Mutating a minibinder against UPF0311 protein GWP63_02515

The target was UPF0311 protein GWP63_02515 from Halieaceae: MNLVQEFILTGYLKDPMPVGSGPIGTRMYFEVKEGGRIEGERINATILGGGEWALMGPDGFIRVDVRLQAETDDGAFLYVQYVGLLEMNEPVQNALGNRVGTTFEETYFYTNPRIETGDERYAWLNTTFFIGQGHVLPDLGVEYRVWRPA

The starting binder was: SEFTEEEIKGYGRIDIIFDDPDLDEKTAENRVDAFFFELIFAVGKGRAFYIRLSRSGDEIRFTVYVPKEILDKAEELAEKVKEVYGAEVEVER

Computed backbone of the complex, before any changes:
């Protein structure tokens, strides 16, 4: 199987609302700021908002569940959804706490983005399985390289 | 992580302590991850907290320095580790 990089997704989170520790785990909700980007050869879009429901498990991993809305530069509306695994290692803890970034090499962060649209120009998104590889940006940012199998 | 006396000047201190000869450091770290996840954001942007892991005999100790303004919140979060895993919690105000 070959992987083809299709775009980079960059987003920024507001400070969280702590749902807190319950019987399932420790939950934090992060609202997603407007203004992040999807940028690639076939797609260029602005993130209009969304939410991230993060769950800290007892096994050293944060499980993310994300919904975003976006609009392409030429006016198509996109629904973006993914789940993912982020290891809470020392670089990630430092990045979240001190509002700094991590490198890809020190970050275990993988997601399965799904993108939907009714716009025929971007219909290929509806039938594409994506794999995201992420790292942390300063100021509660995230950046993913997003790949598809070919 | 490394920190200096100047960085923690005026901070409060919480220790979360496991006294179990069969507990390894990775498992102990996993047990406190929920505490750290909430604490990261309770401290807020532009503020830091500091952690030192130490071991003495069967004891694994997480020493955590936080701004005094959030010490009560940090203690509340640490009590959940005590409730779930039987850790000891010590607070120095």
């Amino acid at each position: 199987m070959n992987l083809v990089q299709e775009f980079i997704l960059t987003g920024y989170l507001k400070d969280p609302m702590p749902v807190g520790s319950g019987p399932i785990g420790t939950r934090m909700y992060f609202e997603v700021k407007e203004g992040g980007r999807i940028e690639g050869e076939r797609i260029n879009a602005t993130i209009l908002g969304g939410g991230e429901w993060a769950l800290m498990g007892p096994d050293g991993f944060i499980r993310v569940d994300v919904r975003l809305q976006a609009e392409t530069d030429d006016g198509a509306f996109l629904y973006v959804q993914y789940v993912g695994l982020l290891e809470m290692n020392e670089p990630v803890q430092n990045a979240l706490g001190n509002r700094v970034g991590t490198t890809f090499e020190e970050t275990y962060f993988y997601t399965n983005p799904r993108i939907e649209t009714g716009d025929e120009r971007y219909a290929w998104l509806n039938t594409t399985f994506f794999i995201g590889q992420g790292h942390v940006l300063p100021d509660l940012g995230v950046e993913y390289r997003v790949w598809r199998p070919a | 992580s490394e920190f200096t006396e100047e960085e923690i000047k005026g901070y409060g201190r919480i220790d979360i302590i496991f006294d179990d000869p069969d507990l390894d450091e990775k498992t102990a770290e996993n047990r406190v991850d929920a505490f750290f996840f909430e604490l990261i954001f309770a401290v807020g942007k532009g503020r830091a907290f500091y952690i030192r892991l130490s071991r003495s005999g069967d004891e694994i100790r997480f020493t955590v320095y936080v701004p005094k303004e959030i010490l009560d919140k940090a203690e509340e979060l640490a009590e959940k580790v005590k409730e779930v895993y039987g850790a000891e919690v010590e607070v120095e105000r």

All structures and mutation effects here were predicted by computer, not measured.

1. The first trial was F36K, and its predicted effect on binding was neutral. Phe36, in the binder's first helix, had only grazed the target's Gln93, whereas lysine hydrogen-bonded to it. Nearby, binder Phe37 gained target Thr26, and binder Phe41 lost target Leu140. These small changes may have cancelled out, and the starting design remained the template for further mutations.

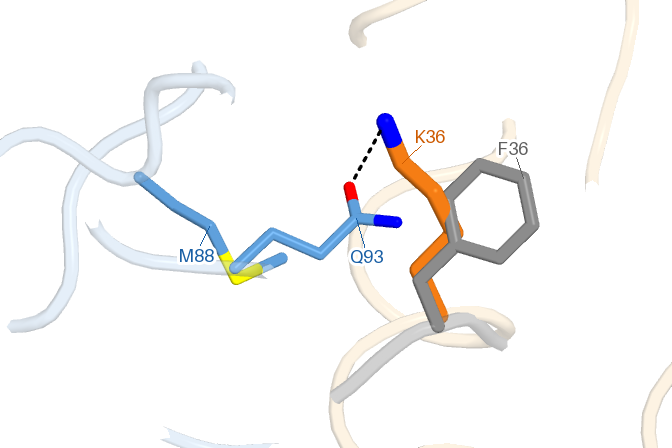
F36K is shown with the old side chain in gray, the new one in orange, and target Met88 and Gln93 in blue. Only one of the repeated predictions is pictured each time, with dashes for its possible hydrogen bonds; the text follows the consensus of the predictions, so the two can differ.

2. For F41S with L53R, the computed verdict was greatly improved binding. In the first helix, Phe41 had lain against target Pro16, Met28, Phe30, Arg99 and Leu140; the small serine touched just Pro18 and Met28. On the second strand, Leu53 had lacked a steady partner, while arginine brushed target Glu90. Binder Lys26 also gained a salt bridge to target Glu87, and binder Asp33 and Phe37 picked up target Met88 and Thr26, respectively. Perhaps shedding bulk let the helix settle better, or the new charge suited Glu90, but neither mutation was tested alone. Both entered the template.

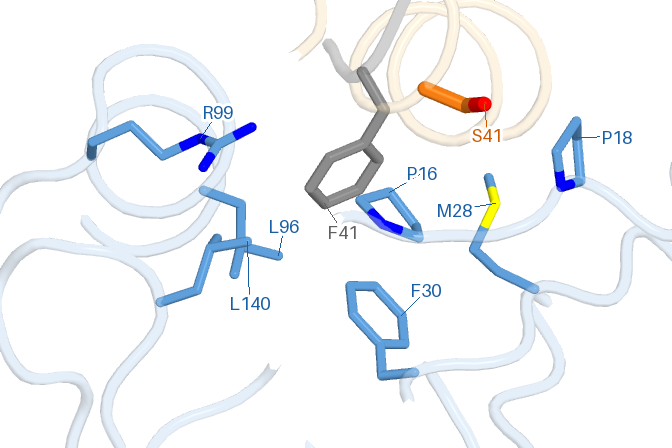
F41S is shown among target Pro16, Pro18, Met28, Phe30, Arg99 and Leu140.

3. Owing to N30D and I40W, both in the first helix, the modelled complex weakened sharply. Asn30 had rested on target Asp59, but aspartate only skimmed that loop, possibly because like charges repel. Ile40 had touched target Pro16 and Leu96; tryptophan kept Leu96 and reached Phe30 and Leu140 in place of Pro16. Binder Lys26 lost its salt bridge, suggesting that the helix had shifted. The template was unchanged.

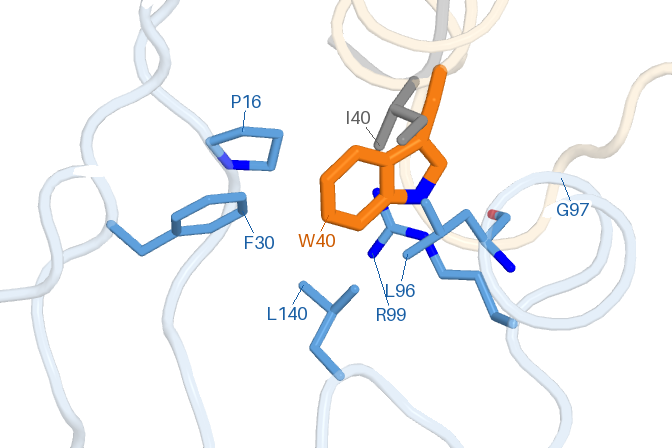
I40W is shown with target Pro16, Phe30, Leu96 and Leu140.

4. After Y50L and R53Q, the binder was predicted to bind more loosely. On its second strand, Tyr50 had leaned on target Asn98, and Arg53 had lightly touched target Glu90. Neither replacement held a steady contact. Losing the aromatic ring, the positive charge or both could explain the decline, and the pair was dropped.

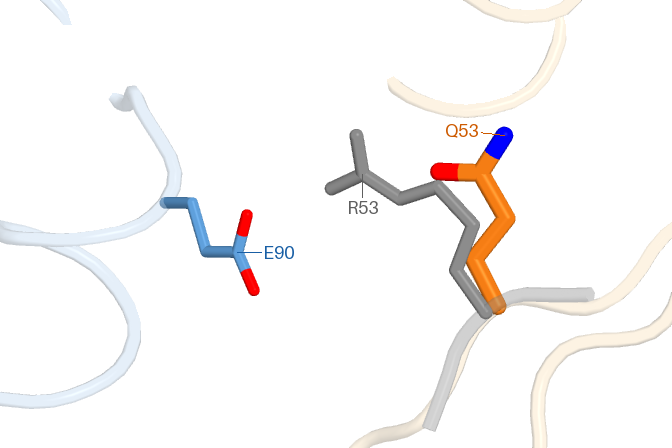
R53Q is shown beside target Glu90.

5. The next trial paired G44M with K80M, and the computed effect was unfavorable. The backbone of Gly44, in a binder loop, had hydrogen-bonded to target Arg99; methionine made no lasting contact, perhaps because the loop relied on glycine's flexibility. In the second helix, Met80 merely grazed target Ser21, where Lys80 had had no regular partner. Neither mutation was kept.

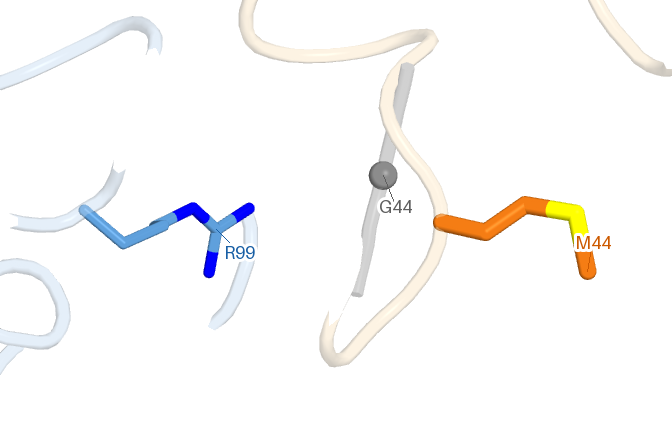
G44M is shown beside target Arg99.

6. For F36K with I40K, the verdict was much worse predicted binding. Phe36 had rested against target Gln93, and Ile40 against target Pro16 and Leu96. The variant could not be placed reliably on the target, so its contacts were unknown. Since F36K alone had been neutral, albeit on an earlier template, suspicion fell on putting a charge at position 40, opposite nonpolar side chains. The template stood.

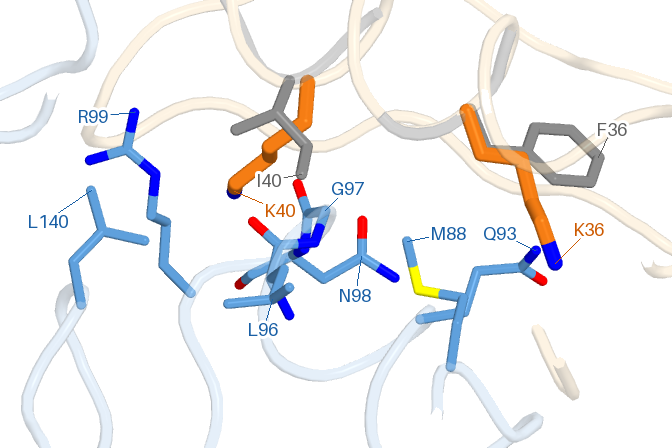
I40K and F36K are shown with the variant laid onto the earlier design's pose, near target Met88, Gln93, Leu96 and Arg99.

7. With I51W and V84E, the modelled complex strengthened. On the second strand, Ile51 had touched only target Gln93, while the broad tryptophan ring spanned Glu90, Gln93 and Asn94 along a target helix. Position 84, in the binder's second helix, had no steady target contact before or after, so tryptophan was the likelier contributor, though it was not isolated. The gain came even though binder Gly44 and Lys45 lost backbone hydrogen bonds to target Arg99 and Asp15. Both mutations were carried forward.

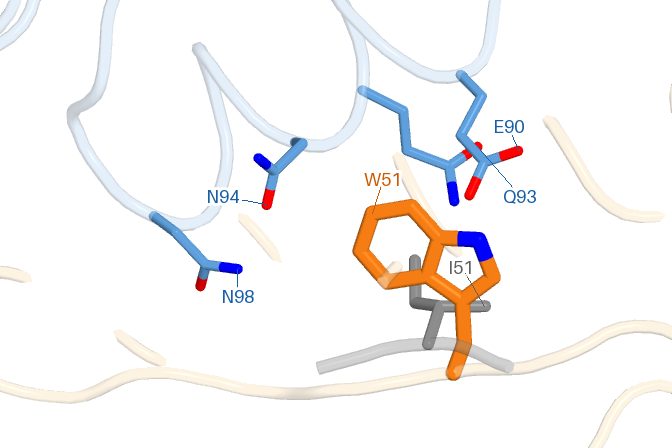
I51W is shown with target Glu90, Gln93, Asn94 and Asn98.

8. After F36R and I40S, the binder was expected to hold on more loosely. Arg36 kept phenylalanine's contact with target Gln93 and added a hydrogen bond, while Ser40 touched target Leu96 as isoleucine had. However, binder Phe49 lost its backbone hydrogen bond to target Asn98, and binder Trp51 slipped off target Asn94. Those losses may have outweighed the new bond, and the pair was set aside.

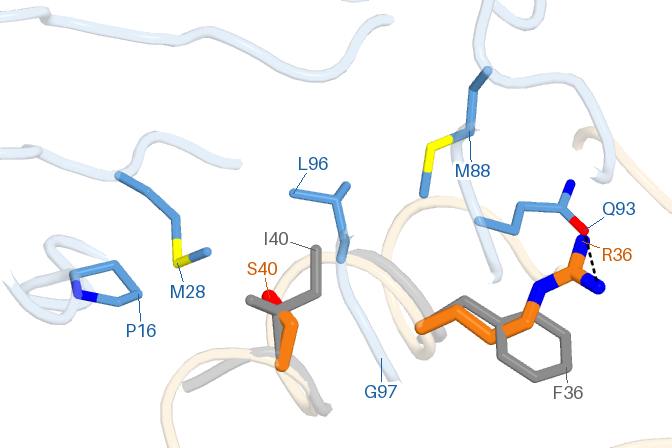
I40S and F36R are shown with target Pro16, Met88, Gln93 and Leu96.

9. Then came D33S with R47K, whose predicted effect was unfavorable. Asp33, in the first helix, had contacted target Met56 and Met88, but the shorter serine reached only Met56. In the binder's loop, Arg47 had brushed target Gly97 and Asn98, and lysine brushed Gly97 alone. Either loss of reach might have mattered, and the template stayed as it was.

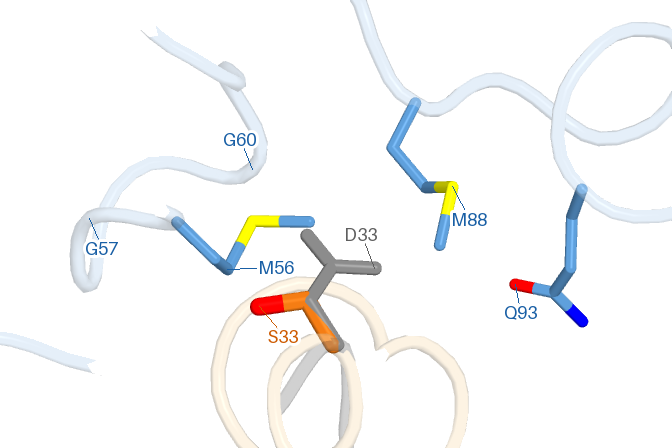
D33S is shown with target Met56, Gly57 and Met88.

10. For D33S with F36R, the computed verdict was far worse binding. Ser33 again lost target Met88, although it hydrogen-bonded to the backbone of target Gly57. Arg36 added hydrogen bonds to target Gln93 and the Met88 backbone. Meanwhile, binder Trp51 lost both Gln93 and Asn94 on the target, suggesting that extra polar bonds were a poor trade for the tryptophan's packing. Neither mutation was adopted.

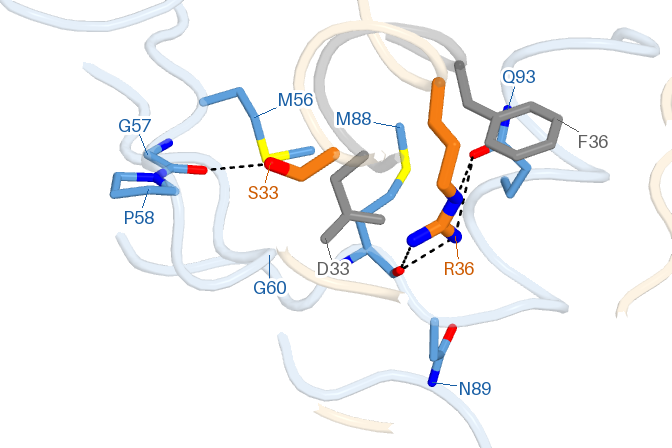
D33S and F36R are shown with target Met56, Gly57, Met88 and Gln93.

11. Owing to R47K and F62H, the complex was predicted to weaken. Lys47 gave up arginine's faint contacts with target Gly97 and Asn98, and position 62, on the third strand, had no steady target contact in either form. The contacts did little to explain this result, and the template was retained.

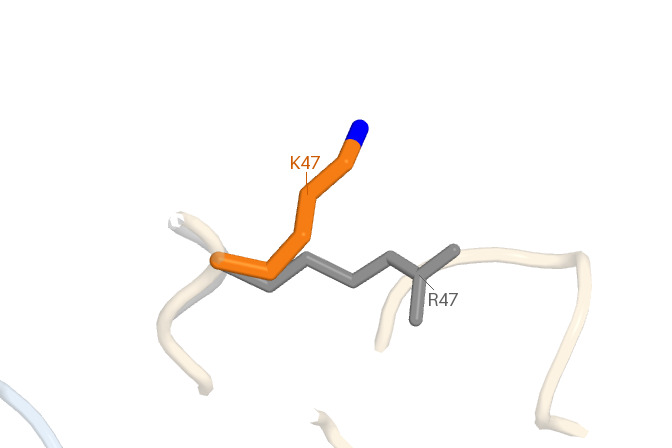
R47K is shown with no target residue close enough to be drawn.

12. After E2N and F36R, the model pointed to looser binding. Near the binder's N-terminus, Asn2 just reached target Asn94, where glutamate had had no stable partner. Arg36 lay against target Gln93, as phenylalanine had. Binder Gly44 and Lys45 regained their backbone hydrogen bonds, but Trp51 again lost target Asn94, possibly the costlier change. The pair was discarded.

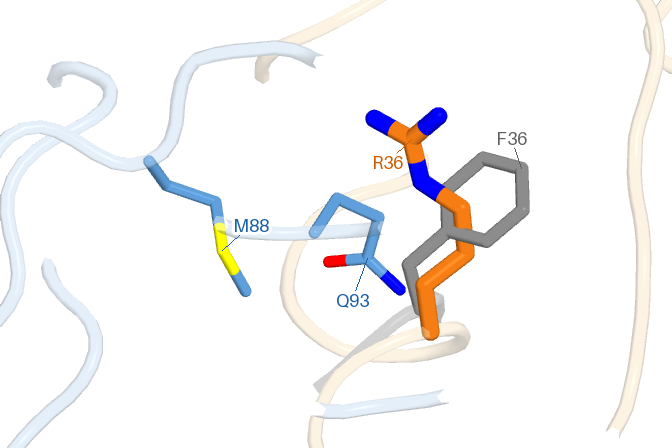
F36R is shown with target Met88 and Gln93.

13. Combining F36R with R47K had a strongly unfavorable predicted effect. Arg36 added a hydrogen bond to target Gln93, and Lys47 grazed target Arg99 instead of Gly97 and Asn98. The binder's N-terminus gained contacts, but its Phe37 lost target Met88 and its Phe49 lost the backbone bond to target Asn98. That rearrangement may have been responsible, though neither mutation could be blamed alone. The template did not change.

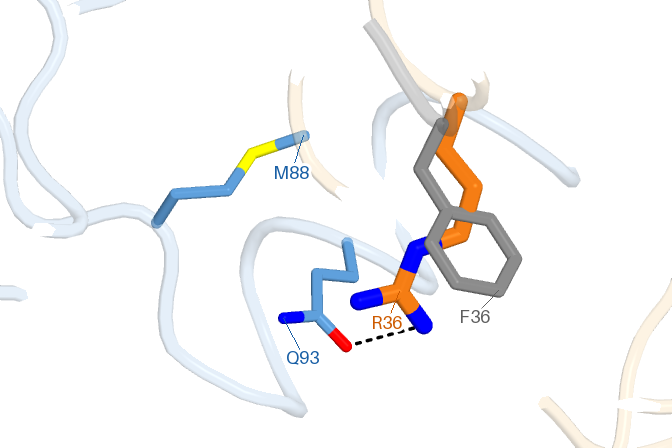
F36R is shown beside target Met88 and Gln93.

14. For I40S with A48K, the verdict was improved predicted binding. Ser40 preserved the contact with target Leu96, and binder Phe37 now reached that leucine too, perhaps using the room isoleucine had left. In the loop, Ala48 had scarcely met target Asn98, whereas the longer lysine settled against it. The contrast with trial 8 suggested that the mutation accompanying I40S mattered, but left serine's own contribution open. Both mutations joined the template.

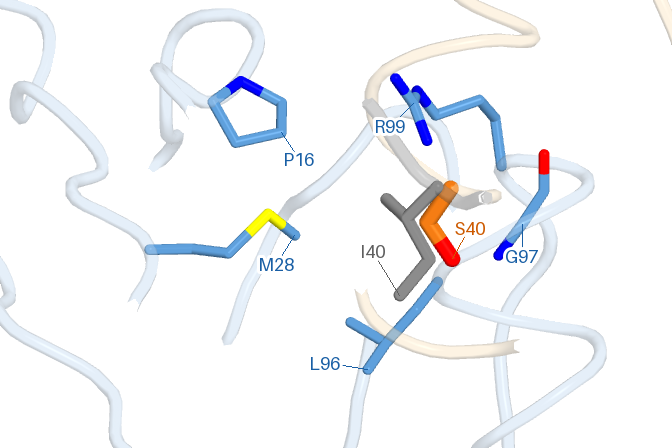
I40S is shown with target Pro16, Met28, Leu96, Gly97 and Arg99.

15. Owing to V43F alone, the modelled complex strengthened. In the loop after the first helix, Val43 had only skimmed target Gly97; Phe43 made a backbone hydrogen bond to target Arg99, while binder Ser41 lost target Pro16. Because the new bond came from the backbone, the ring probably helped indirectly, by shaping the loop. This variant became the template.

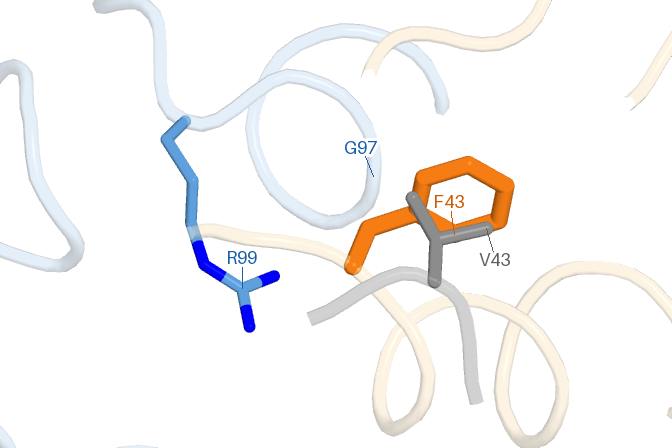
V43F is shown with target Gly97 and Arg99.

16. After F43Y and R53H, the binder was predicted to bind far more loosely. Tyr43 lay against target Pro18 instead of bonding to target Arg99. Arg53 had by now formed a salt bridge with target Glu90, which the shorter, mostly uncharged histidine lost. Binder Phe37 also parted from target Thr26 and Ala54, and binder Ser40 from target Leu96, suggesting a broad shift in the pose. Both mutations were rejected.

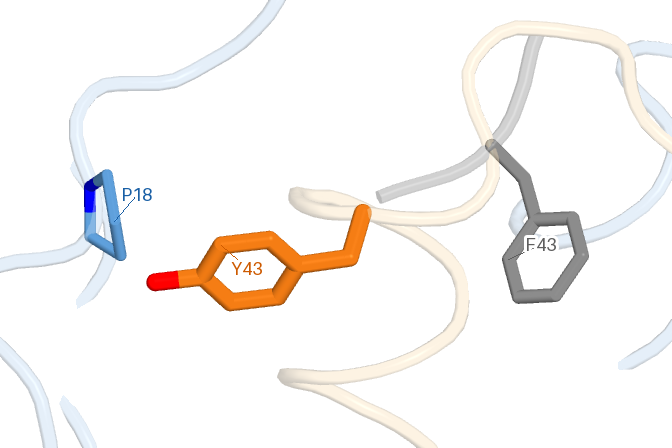
F43Y is shown near target Pro18, with the old binder laid onto the new pose.

The best design came from trial 15 and carried I40S, F41S, V43F, A48K, I51W, L53R and V84E. Its predicted binding was far better than the starting binder's, and its interface was modelled with confidence.

Its sequence was: SEFTEEEIKGYGRIDIIFDDPDLDEKTAENRVDAFFFELSSAFGKGRKFYWRRSRSGDEIRFTVYVPKEILDKAEELAEKVKEEYGAEVEVER

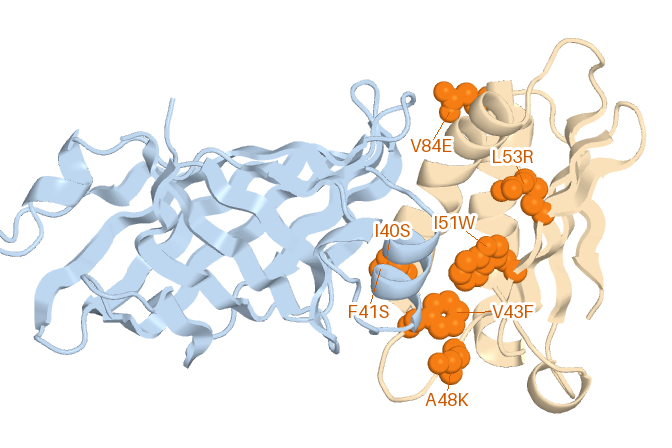
The final complex is shown with the target in pale blue, the binder in pale orange, and side chains that differ from the start as orange spheres.

So what did this target want from a binder? The predictions favored a helix presenting aromatic Phe37 to a largely nonpolar patch of target Thr26, Met28, Ala54, Met56, Ile62 and Leu96, although that binder position was never varied. Around it, they favored small serines at 40 and 41, neutral Asn30 beside target Asp59, and Asp33 reaching target Met56 and Met88. Along the target's Glu90 to Arg99 stretch, they favored a broad aromatic at binder position 51, a long positive side chain at 53 for Glu90, lysine at 48 against Asn98, and backbone hydrogen bonds from binder Ser40, Phe43 and Phe49.

They disfavored designs with tryptophan or lysine at 40, arginine at 36, serine at 33, lysine at 47, or a replacement for Gly44 or Arg53, though each of these was seen only alongside another mutation. Added hydrogen bonds did not improve predicted binding when the binder's Trp51 or Phe37 lost packing in exchange.